# Nanobody mutations against a bacterial integrase SAM-like N-terminal domain-containing protein

Target: MNNLTDREINEAKKRTKYIYPDNISHEHNDCIKIAYEWLDAQKKNKSQTTKRFMLKHYIQEWSGKYISTSDVEVAATLHPEINGQYPFYNISSRLTEPSVSRLENIGEPEHSNTNRNKHKSEIYKLHE

Starting nanobody: QVQLQESGGGLVQAGGSLRLSCAASGHTHEIIATGWFRQAPGKEREFVGAINFRENTISYADSVKDRFTISRDNAKNTVYLEMNNLKPEDTAVYYCAAEDEYFGDDYSESLFYYWGQGTQVTVSS

Co-folded model of the target and the binder:
């Protein structure tokens, strides 16, 4: 149930507070949609975590597609329940593994599986 | 993705010098830090030094400070480790590592996602 449009994504890029504004990188809006679906699966807390995650790398491994830090930042900007600045968002450290069904309506990576072969379900405490 | 390849390892006499290279390919413009680590037989991998491209800072482990120098060639996407006054205790497999995510001031190996295959440095007496 991915309802993000290219217009919404491109508008969000203009308002995103990138942690490295001189090093912004976006290959395709589908990367942002993938990051959004991963973030949406997570439980949201009232305050941002102080614990550093390897956030883009978890998303890359789950999805099997290259995801930049910039892609995650735009996805977080788009999400109505997420606050903070990369990588310190208000998501639970008890990670929820998203269902791969979240990816069904996003343009598929042509060859999905190098990063997915590194995917480790044991980093997740909950599973959709 | 980012791929890393070390080169320049070999056998050198104590007191000698050696220059290692770490060539990066793939999404290289997104790399924010490159580090050097080493692992001697039977020991844990240890930090040698790192360059942070966003803050333009270079850090070294105390054991190699003043003997090793990190530099880079932006045109070749290559980071170097110049090792001088080598000692037998510098014998190890040397690895380069890189990160393209947010990077603090902690150079723990767990904070680097991309790794080369390593190159052997052997320092003989």
């Amino acid at each position: 149930m991915n309802n993000l449009t290219d217009r919404e994504i491109n508008e969000a890029k203009k308002r995103t507070k990138y942690i490295y504004p001189d090093n912004i990188s976006h290959e395709h809006n589908d990367c942002i949609k993938i990051a959004y679906e991963w973030l949406d699966a997570q439980k949201k807390n009232k305050s941002q975590t102080t614990k550093r995650f390897m956030l883009k790398h978890y998303i890359q491994e789950w999805s099997g597609k290259y995801i930049s830090t910039s892609d995650v930042e735009v996805a977080a900007t788009l999400h109505p329940e997420i606050n903070g600045q990369y990588p310190f968002y208000n998501i639970s450290s008890r990670l929820t593994e998203p269902s791969v069904s979240r990816l069904e309506n996003i343009g598929e990576p042509e060859h999905s599986n190098t990063n997915r072969n590194k995917h480790k379900s044991e980093i997740y405490k909950l599973h959709e | 993705q980012v791929q890393l390849q070390e080169s320049g390892g070999g056998l050198v006499q104590a007191g000698g010098s050696l220059r290692l290279s770490c060539a990066a390919s793939g999404h290289t413009h997104e790399i924010i830090a490159t580090g050097w680590f080493r692992q001697a037989p039977g020991k844990e991998r240890e930090f040698v030094g790192a360059i942070n491209f966003r803050e333009n800072t270079i850090s070294y482990a105390d054991s190699v400070k003043d003997r090793f120098t990190i530099s880079r060639d932006n045109a070749k996407n290559t980071v170097y480790l110049e090792m001088n006054n080598l000692k037998p205790e510098d014998t190890a497999v040397y690895y380069c590592a890189a990160e393209d995510e947010y990077f603090g001031d902690d150079y723990s190996e767990s904070l680097f996602y991309y790794w080369g295959q390593g190159t052997q440095v052997t320092v003989s007496s």

The site on this integrase SAM-like N-terminal domain-containing protein combines a loop running from I19 to E27, a stretch from R52 to E61 that passes from loop into helix, and the nearby Y66, T69 and Y86. The binder, a nanobody of 125 residues, meets it with all three CDR loops. Each chain is numbered sequentially, without an antibody numbering scheme.

All structures and outcomes here come from computation, and none has been measured. Each design is made from the running best and compared with it.

## E30Y/Y113N

Predicted engagement of the target by the E30Y/Y113N variant falls sharply. In the starting binder, E30 in CDR1 hydrogen-bonds to target S25 and Y66, while Y113 in CDR3 lies against target M54, H57 and E61 and hydrogen-bonds to E61. The mutations swap an acid for a bulky ring and a ring for a short amide. The variant has no reliable placement on the target, and either change could be responsible.

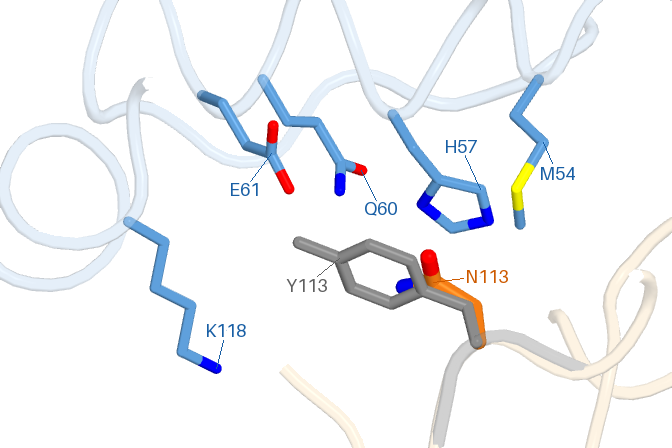
Y113N overlaid on the earlier pose near target M54, H57 and E61, with the old side chain gray, the new one orange and target residues blue. Throughout, dashed lines are the polar contacts of just the one model drawn; the text counts only contacts that most of the models share.

## D100Q

What D100Q does to predicted binding is improve it. Binder D100, in CDR3, forms a salt bridge with target K56, a hydrogen bond to Y66 and a backbone hydrogen bond to T69. Glutamine gives up the salt bridge and the T69 bond but hydrogen-bonds to both K56 and Y66. Its longer, neutral side chain may reach these partners more comfortably, with less cost for shedding water. D100Q is carried forward.

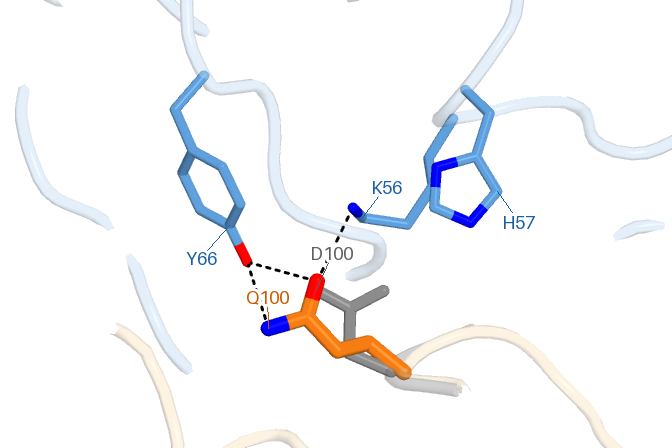
D100Q with target K56, H57 and Y66.

## F103M/Y113R

The F103M/Y113R variant is expected to leave the binder far less able to bind the target. Of these CDR3 residues, F103 only grazes target Y20, whereas Y113 is well seated against M54, H57 and E61. Arginine could in principle pair with target E61, but no dependable pose emerges. Losing the tyrosine is the likelier cause, although the methionine's effect cannot be separated.

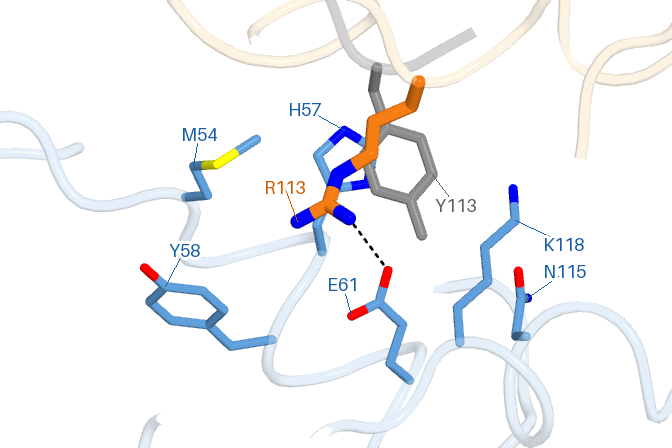
Y113R with target M54, H57, Y58 and E61.

## I32Y

Relative to the running best, I32Y makes the nanobody a poorer predicted binder. Isoleucine at this CDR1 position rests against target Y20, and the tyrosine does too. The larger ring finds no new partner and may be awkward to accommodate, though the contacts alone do not explain the decline.

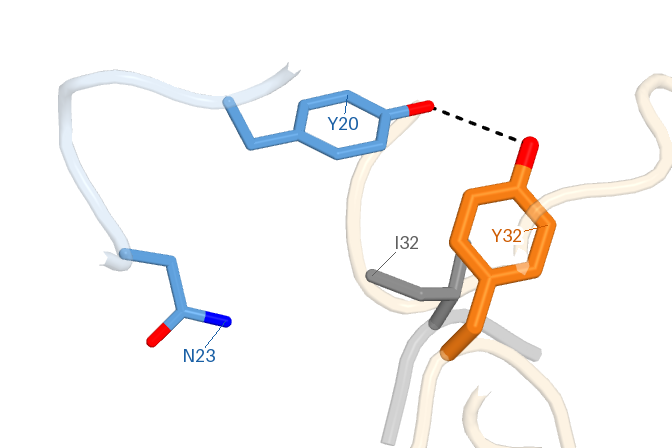
I32Y with target Y20 and N23.

## E30P/I32L

Modelled engagement by the E30P/I32L variant drops steeply, leaving no trustworthy pose. Proline cannot make the side-chain hydrogen bonds of binder E30 to target S25 and Y66, and it restricts the CDR1 backbone. Leucine reshapes the side chain that meets target Y20. Proline looks the more disruptive change, but this design does not isolate it.

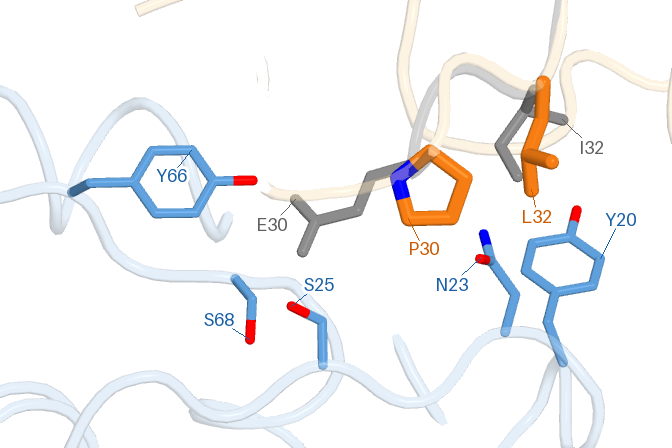
E30P/I32L overlaid on the earlier pose near target Y20, S25 and Y66.

## Y102V/F103L

Y102V/F103L does essentially nothing to predicted binding. In CDR3, binder Y102 contacts target I19, Y86 and P87. Valine keeps I19 and the backbone hydrogen bond to R52, and trades Y86 and P87 for Y20. Next door, leucine only brushes target Y20 and R52, much as phenylalanine brushed Y20. This part of the loop appears to tolerate smaller hydrophobic side chains, but the pair is not retained.

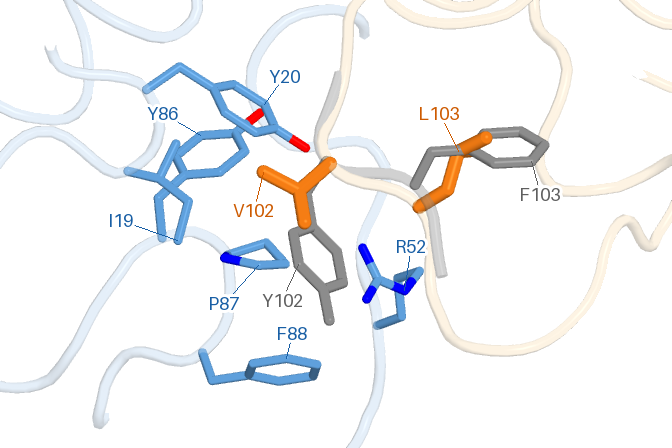
Y102V/F103L with target I19, Y20, R52, Y86 and P87.

## Y113S

The Y113S variant is predicted to be much less able to bind the target, and it has no credible pose. Serine keeps a hydroxyl but is probably too short to carry it to target E61, and it has no ring to cover M54 and H57. As a lone mutation, it shows that the modelled interface depends heavily on binder Y113.

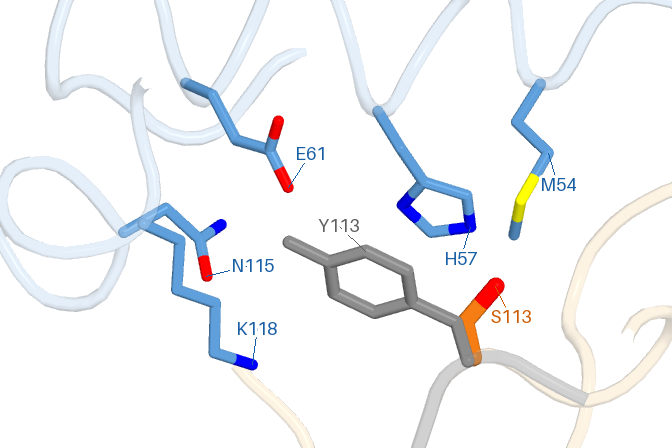
Y113S overlaid on the earlier pose near target M54, H57 and E61.

## Y113F

Relative to the running best, Y113F gives a far poorer predicted binder. Phenylalanine preserves the ring that lies against target M54 and H57 and removes only the hydroxyl that bonds to E61, yet the complex cannot be placed with confidence. Taken with the serine result, this suggests that the position needs the hydroxyl and the ring that holds it in place.

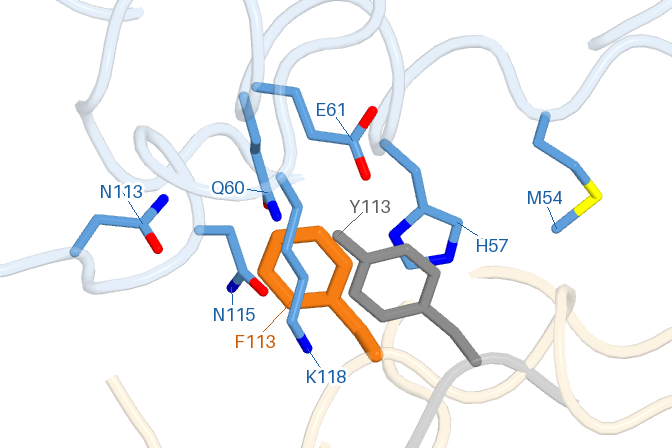
Y113F with target M54, H57, Q60 and E61.

## I32A

Computed engagement by the I32A variant stays about the same. Alanine makes no lasting target contact, while binder Y102 now leans on target Y20 and may compensate for the isoleucine. Position 32 thus seems to tolerate trimming better than enlargement to tyrosine. The running best keeps I32.

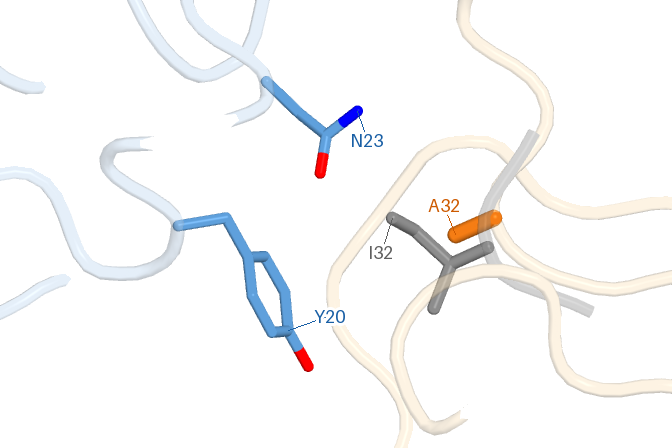
I32A with target Y20 and N23.

## E101T/Y113F

E101T/Y113F greatly reduces predicted binding and yields no reliable pose. Binder E101, in CDR3, hydrogen-bonds to the backbone of target L55 and K56 and to Y86, and also lies against M54. Threonine is shorter and uncharged, so it is unlikely to reproduce that network. However, Y113F alone is already very damaging, which leaves the threonine's own cost unknown.

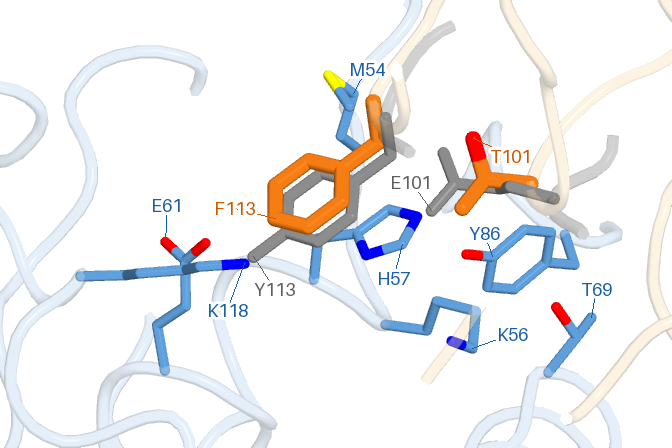
E101T/Y113F with target M54, K56, H57, E61 and Y86.

## Y113K

The Y113K variant is expected to leave the binder much less able to bind. Lysine offers a positive charge that might pair with target E61, but the model finds no convincing arrangement for the complex. A flexible chain is apparently no substitute for the flat tyrosine ring across target M54 and H57.

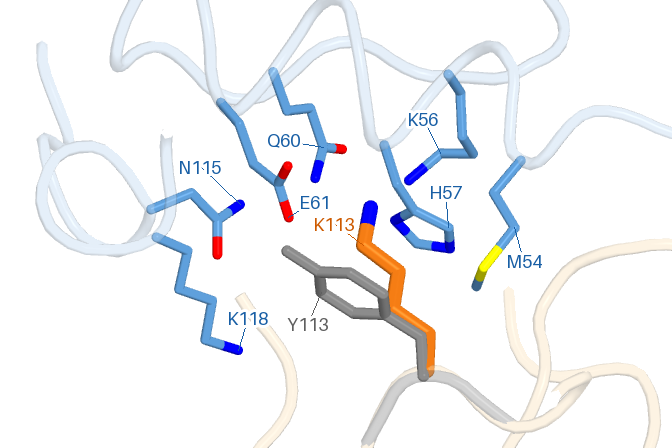
Y113K overlaid on the earlier pose near target M54, H57 and E61.

## E101D/Y113F

Compared with the running best, E101D/Y113F makes a poorer predicted binder. Aspartate at 101 still contacts target K56 and hydrogen-bonds to Y86, but loses M54 and the bonds to the L55 and K56 backbone, plausibly because it is a carbon shorter. Phenylalanine at 113 keeps target H57 and loses M54 and E61. The contacts do not explain why this pair holds a pose and suffers less than Y113F alone.

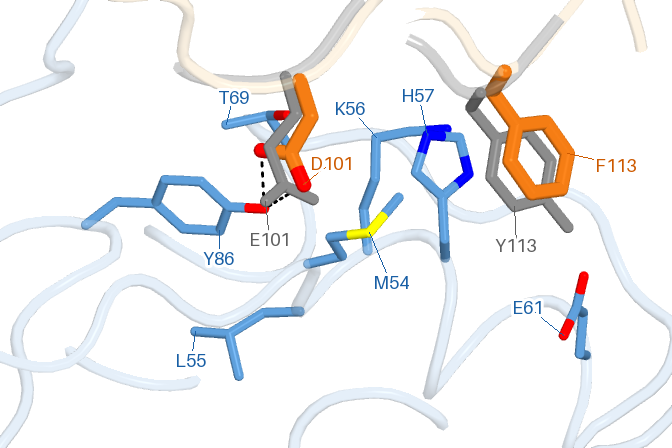
E101D/Y113F with target M54, L55, K56, H57, E61 and Y86.

## E30D/F103L

Predicted engagement by the E30D/F103L variant strengthens. Aspartate at 30 preserves the hydrogen bonds to target S25 and Y66 without the glutamate's packing, and leucine at 103 makes a backbone hydrogen bond to target R52. Elsewhere, binder H29 gains a hydrogen bond to target N23 and binder Q1 gains one to Q60, while binder E101 stops packing against K56.

The shorter acid may draw CDR1 closer to the target. F103L brought no net gain alongside Y102V, but neither mutation is tested alone, so the credit belongs to the pair. Both are carried forward.

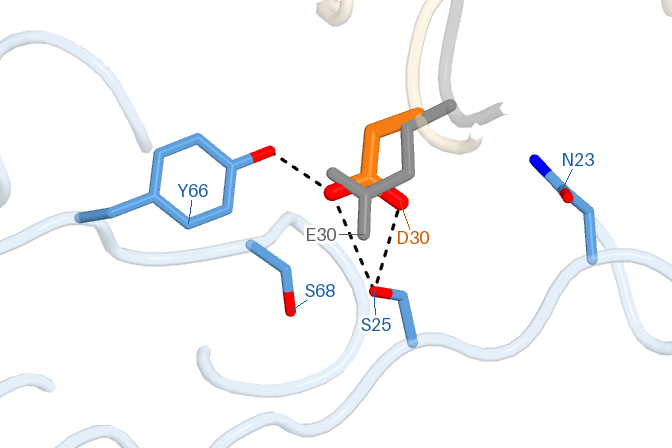
E30D with target N23, S25, Y66 and S68.

## E99R

The effect of E99R on predicted binding is an improvement. Binder E99, in CDR3, hydrogen-bonds to target H57, whereas arginine has no persistent target contact. Other residues adjust: binder E55 gains a hydrogen bond to target Y20, binder E101 settles against H57, and binder L103 against R52. Binder Y102 lets go of target R52, and binder Q1 of Q60.

The benefit seems indirect, perhaps because reversing a charge in this acidic loop changes how it sits. E99R joins the running best.

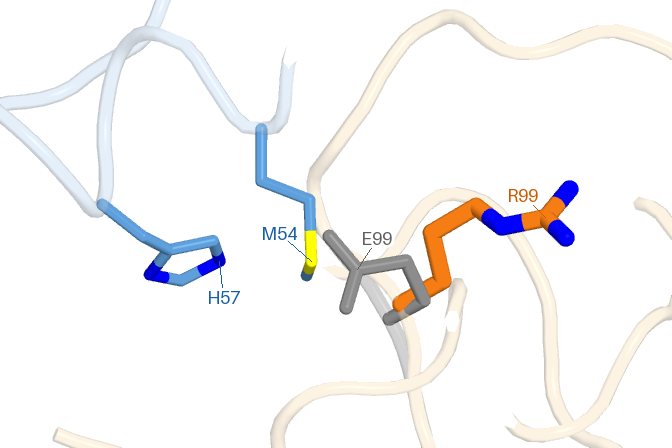
E99R with target M54 and H57.

## Y113K with D30, R99 and L103 in place

On the updated background, Y113K is again predicted to leave the binder far less able to bind. This time the nanobody adopts a different pose, in which lysine forms a salt bridge with target E27 and contacts Y66 and H111. The tyrosine's contacts with target M54, H57 and E61 are gone, and the new charge pair evidently does not make up for the original arrangement.

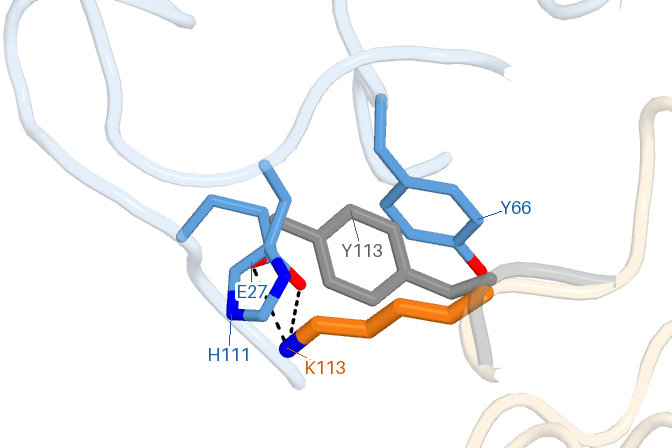
Y113K with target E27, Y66 and H111, the earlier binder overlaid on the new pose.

## D30P

Relative to the running best, D30P makes a much poorer predicted binder, with no dependable pose. Proline removes the carboxylate that hydrogen-bonds to target S25 and Y66 and may also distort CDR1. These effects cannot be told apart, but proline at 30 is now shown to be costly in the model without any help from I32L.

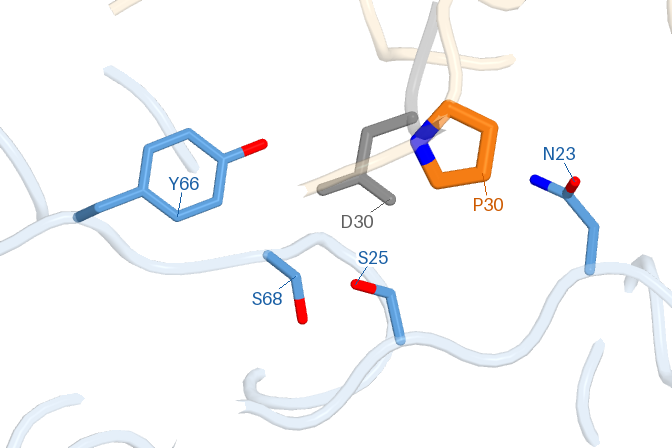
D30P overlaid on the earlier pose near target N23, S25 and Y66.

## E55R

Modelled engagement by the E55R variant weakens. Binder E55, in CDR2, hydrogen-bonds to target Y20, probably accepting from its hydroxyl. Arginine cannot play that role and makes no stable target contact. The salt bridge between binder D106 and target R52 also disappears, suggesting that the disturbance reaches CDR3. E55 stays.

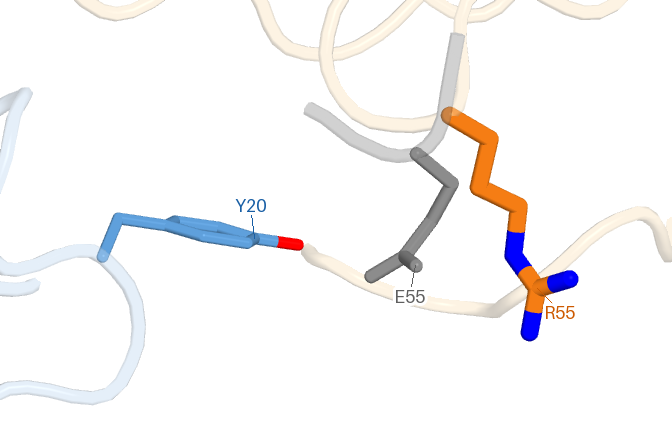
E55R with target Y20.

## The resulting design

The best design overall is E30D/E99R/D100Q/F103L. It is predicted to bind far better than the starting nanobody, and its interface is modelled with confidence.

Final nanobody: QVQLQESGGGLVQAGGSLRLSCAASGHTHDIIATGWFRQAPGKEREFVGAINFRENTISYADSVKDRFTISRDNAKNTVYLEMNNLKPEDTAVYYCAARQEYLGDDYSESLFYYWGQGTQVTVSS

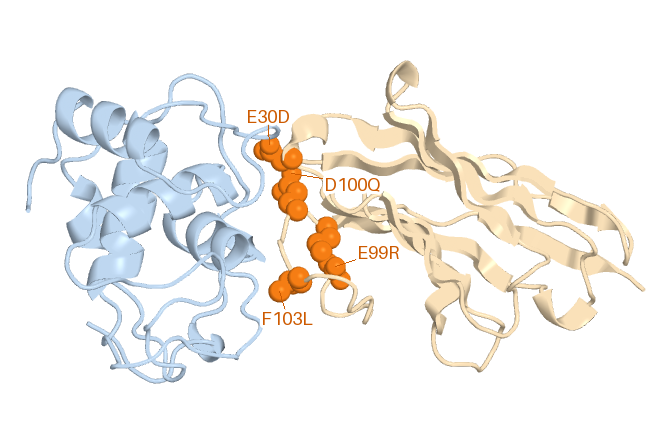
The final complex, with the target pale blue, the binder pale orange and side chains that differ from the start as orange spheres.

## What this target wants from a binder

The predictions most clearly favor tyrosine at binder position 113, with its ring against target M54 and H57 and its hydroxyl bonded to E61. Every design that replaces it fares worse. They also favor an acid at 30 to meet target S25 and Y66, glutamine over aspartate at 100 for K56 and Y66, and glutamate at 55 for Y20. Glutamate at 101 looks worth keeping for its reach to the target backbone at L55 and K56, although it is only ever changed together with Y113.

Arginine is favored over glutamate at 99, apparently indirectly, and leucine at 103 is supported as part of a pair with D30. Binder positions 32, 102 and 103 appear to accept smaller hydrophobic residues. The predictions argue against proline at 30, tyrosine at 32 and arginine at 55, and against trading Y113 for a positive charge simply because target E61 is nearby.